Scientist: The target is a lipocalin-like domain-containing protein from Algoriphagus, possibly just one domain of it: MRFLFLLILLIDPSALLGKWTLTFAEANFNLVNSAAFKSTPKDQQDEILEVNELYLNNAYYEFKKDTVYWTDVNAKEKEVVFKKGKWMIIGDTLRIFDYDKIYTYNYLIKLNGREDELQTRMIFPNGDIARSKETYKKE
The starting design is a 74-residue minibinder: SEEERERIRAQADSARRRLKKMKDTTSRLRQAILYLLEKLLEDIDDDDFDEDELDDAADQLAFIKRLLRRLMNR

Co-folded model of the target and the binder:
């Protein structure tokens, strides 16, 4: 029965193919509504909000067979940065190798094919899993 | 747990130290991130800080580290 349980937990990589646009970022939402943020001087709040809005309005992942395209933000230049990398699924972990930075990101994912919804939670290098999640909708 | 609390505190302290060493001390985003880190460290030391708040602090720290990376273009 061990292999049957593994098969139930496996995510079909073909289900990720396509473009997924960010619809909710829990960490961003929680931060801007926090007491600490609200007590921050207004002009400093605006700096954070500008970076957050740039991310939130432009965040996506587009998965092709072996290549993934996504966005990040350069906060100093206040520009969207277009990223490219390699991806694979290991169990319920999405691994993305960033070609530009020679770096690997790991995310615990949950895919709801019925609603075309992808949820991600970052896995830090030390193995800890972020409590907050990001939610994406398939285009 | 106390072990998780100490780990989060150490990571926040490390981020604060790195941010304070930045040469451009006039950046408003740097100042904002420093303010949030100081508040996070203050909250972690509060006597009534519980496990739900600890989970929130861990997520806030992760977000702050992403802001720092975006500031430093890394």
């Amino acid at each position: 029965m061990r292999f049957l349980f593994l098969l139930i937990l496996l995510i079909d990589p073909s289900a990720l193919l396509g473009k997924w646009t960010l619809t909710f970022a829990e960490a961003n939402f929680n931060l801007v509504n926090s007491a600490a943020f609200k007590s921050t001087p207004k002009d400093q709040q605006d700096e954070i909000l500008e970076v957050n809005e740039l991310y939130l309005n432009n965040a996506y992942y587009e998965f092709k067979k072996d290549t993934v395209y996504w966005t990040d933000v350069n906060a100093k230049e206040k520009e969207v940065v277009f990223k490219k990398g390699k991806w694979m699924i290991i169990g319920d972990t999405l691994r993305i190798f960033d070609y530009d930075k020679i770096y690997t990101y790991n995310y615990l994912i949950k895919l709801n094919g019925r609603e075309d919804e992808l949820q991600t939670r970052m896995i830090f290098p030390n193995g800890d899993i972020a409590r907050s999640k990001e939610t994406y909708k398939k285009e | 747990s106390e072990e998780e609390r100490e780990r989060i505190r150490a990571q926040a302290d490390s981020a604060r130290r790195r941010l304070k060493k930045m040469k451009d001390t006039t950046s408003r985003l740097r100042q904002a991130i420093l303010y949030l880190l100081e508040k996070l460290l203050e909250d972690i030391d509060d006597d009534d800080f519980d496990e739900d708040e600890l989970d929130d602090a861990a997520d806030q720290l992760a977000f702050i580290k992403r802001l720092l990376r975006r500031l430093m273009n890394r």
Where do they meet?

Colleague: The binder's second helix lies against a largely helical part of the target that includes Ala36, Ser39, Gln44 and Ile48. Its third helix runs from the target's Arg131 and Phe124, past Leu31 and Asn52, to Tyr55 and Val73. The structures are computed, and every outcome reflects a predicted interface rather than a measured affinity.

Scientist: What happens with F63D, in the binder's third helix?

Colleague: It comes out behind the starting design in the prediction. Phe63 rests against the target's Ala27, Asn28, Leu31 and Asn52, whereas the aspartate candidate has no reliable docked arrangement. A short, charged side chain probably cannot replace the ring's broad nonpolar surface, and it is costly to bury.

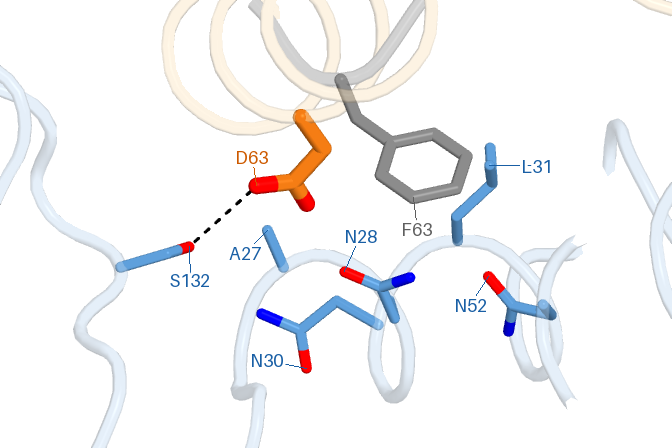
F63D near the target's Ala27, Asn28, Leu31 and Asn52, with the old side chain gray, the new one orange and target residues blue. The close-ups each come from a single predicted structure, whose polar contacts are dashed; some don't hold up in repeat predictions, and the text doesn't count them.

Scientist: And K39E, in the second helix?

Colleague: This candidate is a poorer predicted binder. Lys39 touches the target's Ala36, and with glutamate the binder's placement becomes uncertain. Losing lysine's long hydrocarbon stem or reversing the charge could be responsible, but the contacts don't distinguish the two.

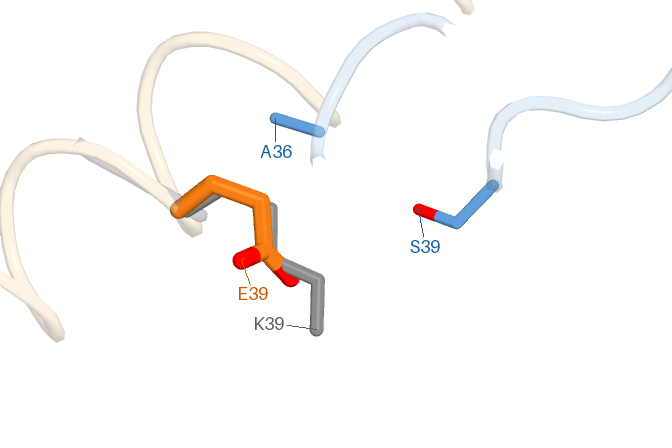
K39E laid onto the earlier design's pose, beside the target's Ala36 and Ser39.

Scientist: How does A58N fare, in the third helix?

Colleague: The modelled interface improves greatly, and this becomes the baseline. Ala58 has no consistent contact with the target, but asparagine hydrogen-bonds to the backbone of the target's Ile129 and Arg131 and lies against Ala130. Its amide seems well suited to the exposed backbone of that loop. Nearby, the binder's Leu61 gains contact with the target's Phe124, and the binder's Asp59 with Ala27.

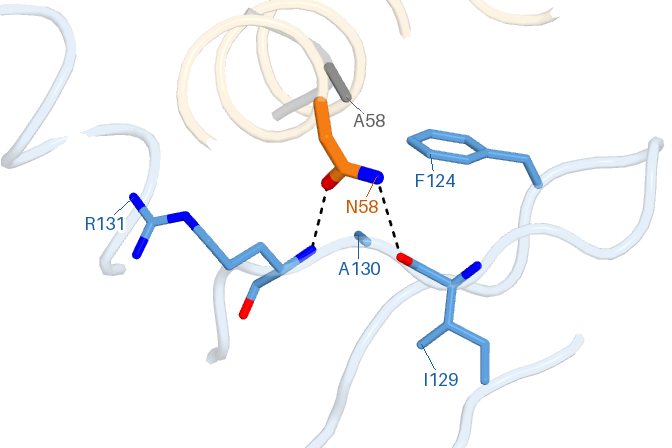
A58N with the target's Phe124, Ile129, Ala130 and Arg131.

Scientist: What about F63Y on that baseline?

Colleague: It falls far behind in the prediction. Tyrosine keeps most of the ring's contacts and adds a hydrogen bond to the target's Asn52, but no longer reaches Ile48. The binder's Asn58 also loses its hold on the target loop, although Asp56 and Asp59 gain contacts with the target's Arg131. Accommodating the hydroxyl may displace the helix, so an extra hydrogen bond need not be a net gain.

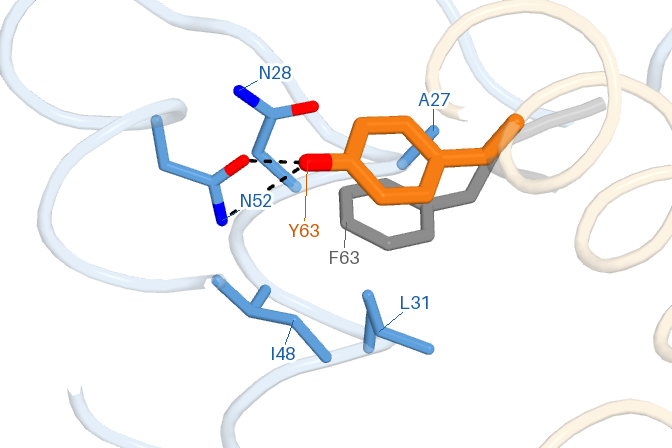
F63Y among the target's Ala27, Asn28, Leu31, Ile48 and Asn52.

Scientist: What does L61N do, on the same helix?

Colleague: The modelled interface deteriorates sharply. Leu61 sits against the target's Phe124, and with asparagine no dependable complex emerges. A polar amide is probably a poor substitute for leucine against an aromatic ring.

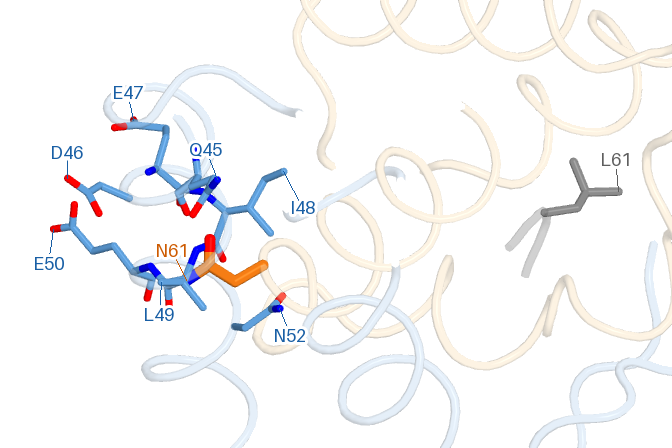
L61N laid onto the earlier design's pose, with target residues Gln45 to Glu50 and Asn52.

Scientist: And D56E, also in the third helix?

Colleague: That is a much poorer predicted binder. The mutation keeps the charge and adds just a methylene group, and neither aspartate nor glutamate touches the target consistently. The contacts leave this loss unexplained.

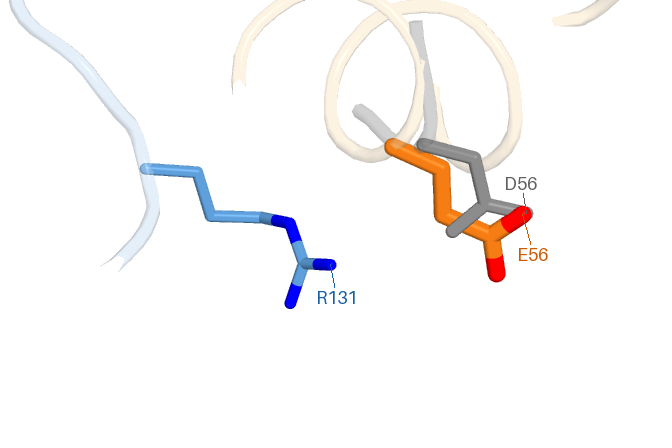
D56E and the target's Arg131.

Scientist: How about L71F, near the end of that helix?

Colleague: It comes out well behind the baseline in the prediction. Leu71 only grazes the target's Ala75 and Lys76, yet phenylalanine leaves the binder without a convincing placement. The ring may be too bulky here, though such faint contacts offer little evidence.

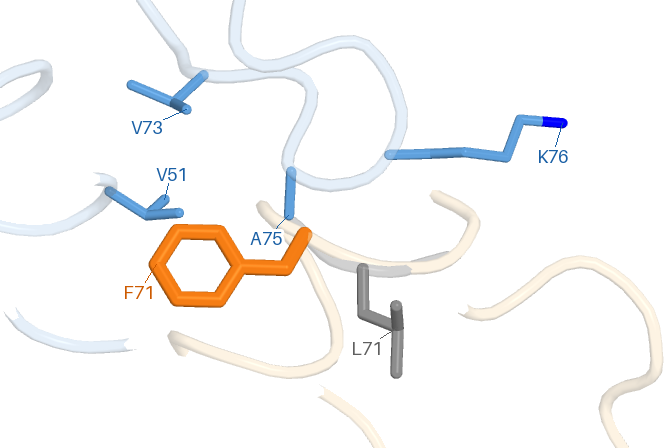
L71F near the target's Val51, Val73, Ala75 and Lys76.

Scientist: What comes of Y35W, in the second helix?

Colleague: The modelled interface deteriorates greatly. Tyr35 lies along the target's Ser39, Thr40 and Pro41, hydrogen-bonding to the serine's side chain and backbone. The tryptophan candidate has no trustworthy pose, which suggests that its larger, fused ring fits this surface badly.

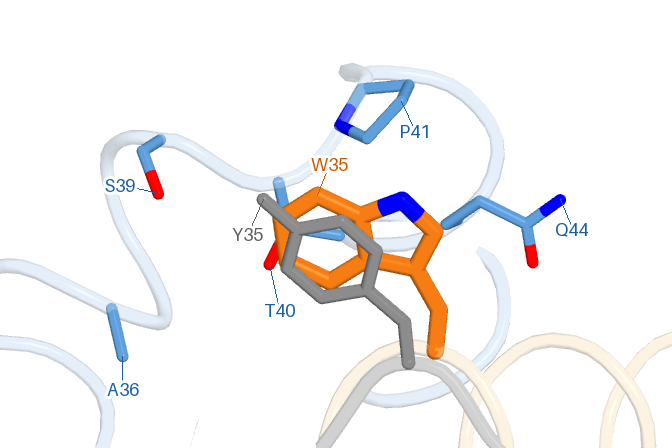
Y35W beside the target's Ser39, Thr40, Pro41 and Gln44.

Scientist: And Q31K, a turn earlier on that helix?

Colleague: It is a better predicted binder, and the baseline now carries A58N+Q31K. The binder's Gln31 only brushes the target's Gln44, while lysine settles against it. A positive charge may also suit the target's nearby Asp43 and Glu47, although no salt bridge from this lysine appears.

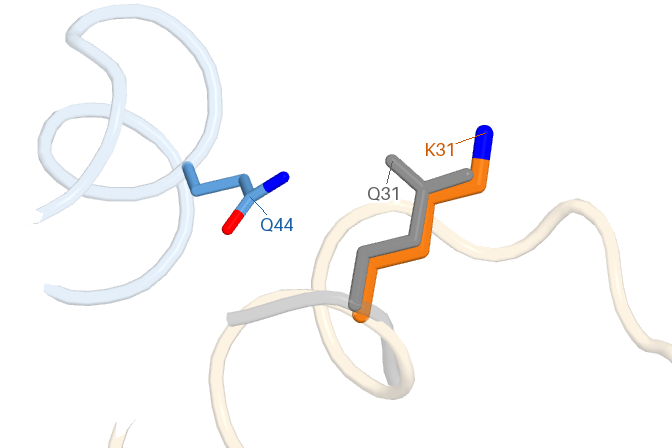
Q31K and the target's Gln44.

Scientist: What is the result of R66E, in the third helix?

Colleague: The candidate lands far behind in the prediction. Arg66 contacts the target's Met122 and forms a salt bridge with Glu134. Glutamate loses that bridge and hardly reaches Met122, and the binder's Asn58 lets go of the target loop. Putting a negative charge near Glu134 plausibly unsettles the helix well beyond the mutation.

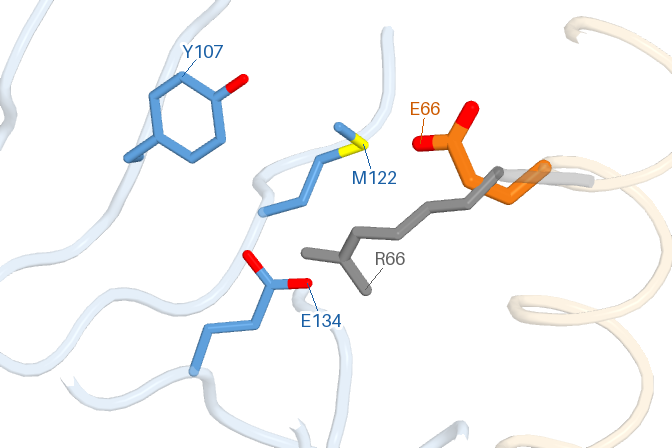
R66E with the target's Tyr107, Met122 and Glu134.

Scientist: What about A32Q, in the second helix?

Colleague: It is a far poorer predicted binder. Ala32 nestles against the target's Gln44 and Ile48, and with glutamine the docking becomes unreliable. The helix probably approaches too closely here to leave room for a long side chain.

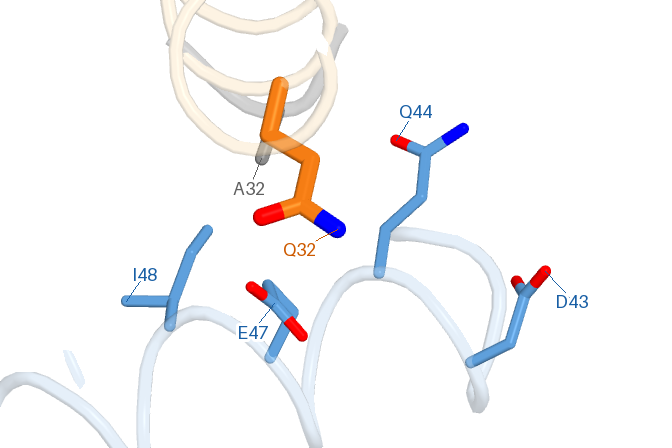
A32Q near the target's Asp43, Gln44, Glu47 and Ile48.

Scientist: And L36A, a turn further along?

Colleague: The modelled interface deteriorates badly. The binder's Leu36 meets the target's Leu31 and Ala36, while the alanine candidate finds no well-defined position. Trimming the leucine likely leaves a gap in this hydrophobic patch.

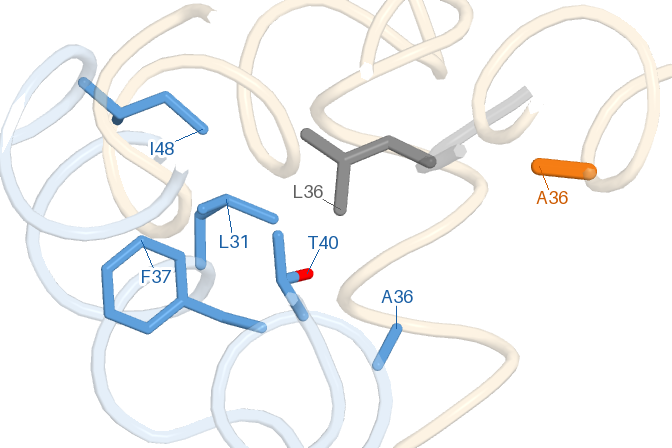
L36A laid onto the earlier design's pose, with the target's Leu31, Ala36, Phe37 and Ile48.

Scientist: How does K31M compare with the baseline?

Colleague: It comes out a long way behind in the prediction. The binder's Lys31 rests on the target's Gln44, but methionine only skims it, as the original glutamine does. Since both neutral side chains fare worse than lysine, charge may matter more than length, though this small contact change hardly explains so large a drop.

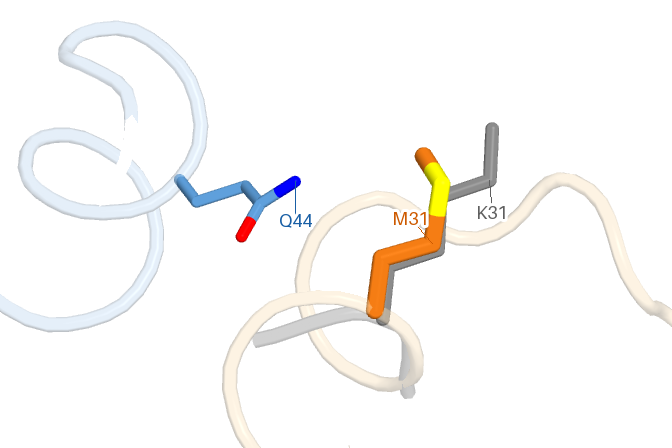
K31M and the target's Gln44.

Scientist: What does R70F do, late in the third helix?

Colleague: The modelled interface improves, making A58N+Q31K+R70F the baseline. Arg70 lies against the target's Tyr55 and Val73 and forms a salt bridge with Asp72. Phenylalanine gives up the bridge but contacts all of those residues, adds Val51 and keeps the backbone hydrogen bond with Ala75. A ring seems to suit this largely nonpolar patch. The binder's neighboring residues adjust too: Arg69 and Asn73 pick up the target's Asp72, and Arg66 trades Met122 for Tyr55.

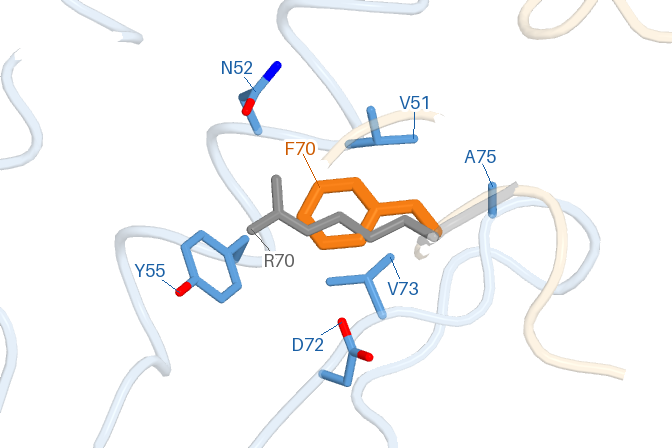
R70F among the target's Val51, Tyr55, Asp72, Val73 and Ala75.

Scientist: And Y35F, back in the second helix?

Colleague: It comes out about level in the prediction, so the baseline keeps tyrosine. Phenylalanine loses the hydrogen bonds to the target's Ser39 but still covers Ser39, Thr40 and Pro41. Taken with the tryptophan result, this suggests that ring size and fit matter more than the hydroxyl.

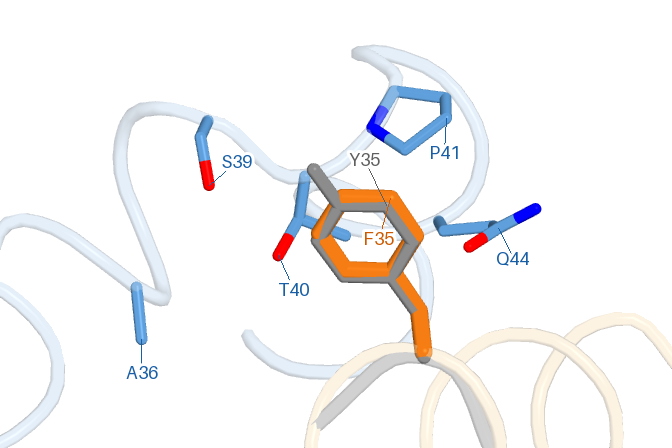
Y35F beside the target's Ser39, Thr40, Pro41 and Gln44.

Scientist: What happens with L61Q, in the third helix?

Colleague: The result is a much poorer predicted binder. Leucine's contact with the target's Phe124 disappears, and glutamine finds no lasting partner. The binder shifts, its Glu4 and Asp55 lose their salt bridges to the target's Arg131, and its Arg7 no longer rests against Asp128. With both amides faring badly here, the nonpolar contact appears to help hold the pose.

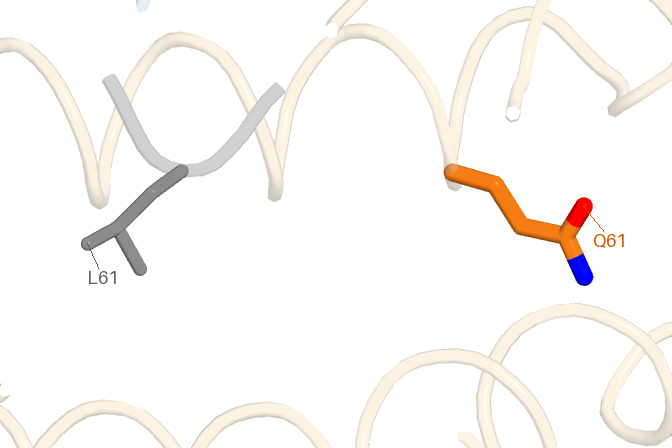
L61Q with the old binder laid onto the new pose, where no target residue is close enough to be drawn.

Scientist: Which design is best overall?

Colleague: The one with A58N+Q31K+R70F, whose interface is confidently modelled and which comes out far ahead of the start in the prediction. Its sequence is: SEEERERIRAQADSARRRLKKMKDTTSRLRKAILYLLEKLLEDIDDDDFDEDELDDANDQLAFIKRLLRFLMNR

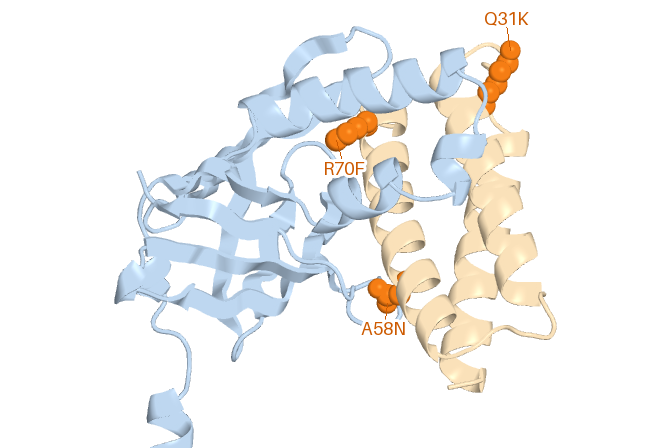
The whole final complex, with the target pale blue, the binder pale orange and side chains that differ from the start as orange spheres.

Scientist: So what does this target want from a binder?

Colleague: Along the binder's third helix, the predictions favor nonpolar side chains interspersed with well-placed polar ones. Leu61 covers the target's Phe124, Phe63 meets Leu31 and Ile48, and Phe70 lies against Val51, Tyr55 and Val73. The binder's Asn58 offers an amide to the target backbone at Ile129 and Arg131, while Arg66 supplies a positive charge for Glu134.

On the binder's second helix, they favor a small Ala32 against the target's Gln44 and Ile48, a tyrosine or phenylalanine at 35 along Ser39 to Pro41, and a full-sized hydrophobic Leu36. Lysine is preferred at binder positions 31 and 39, though neither is a steady contact in the final model.

The predictions argue against acidic side chains at binder positions 39, 63 and 66, amides at 61, a hydroxyl on the ring at 63, methionine at 31, trimming 36, and extra bulk at 32, 35 or 71. They also favor keeping Asp56, even though it has no consistent partner on the target.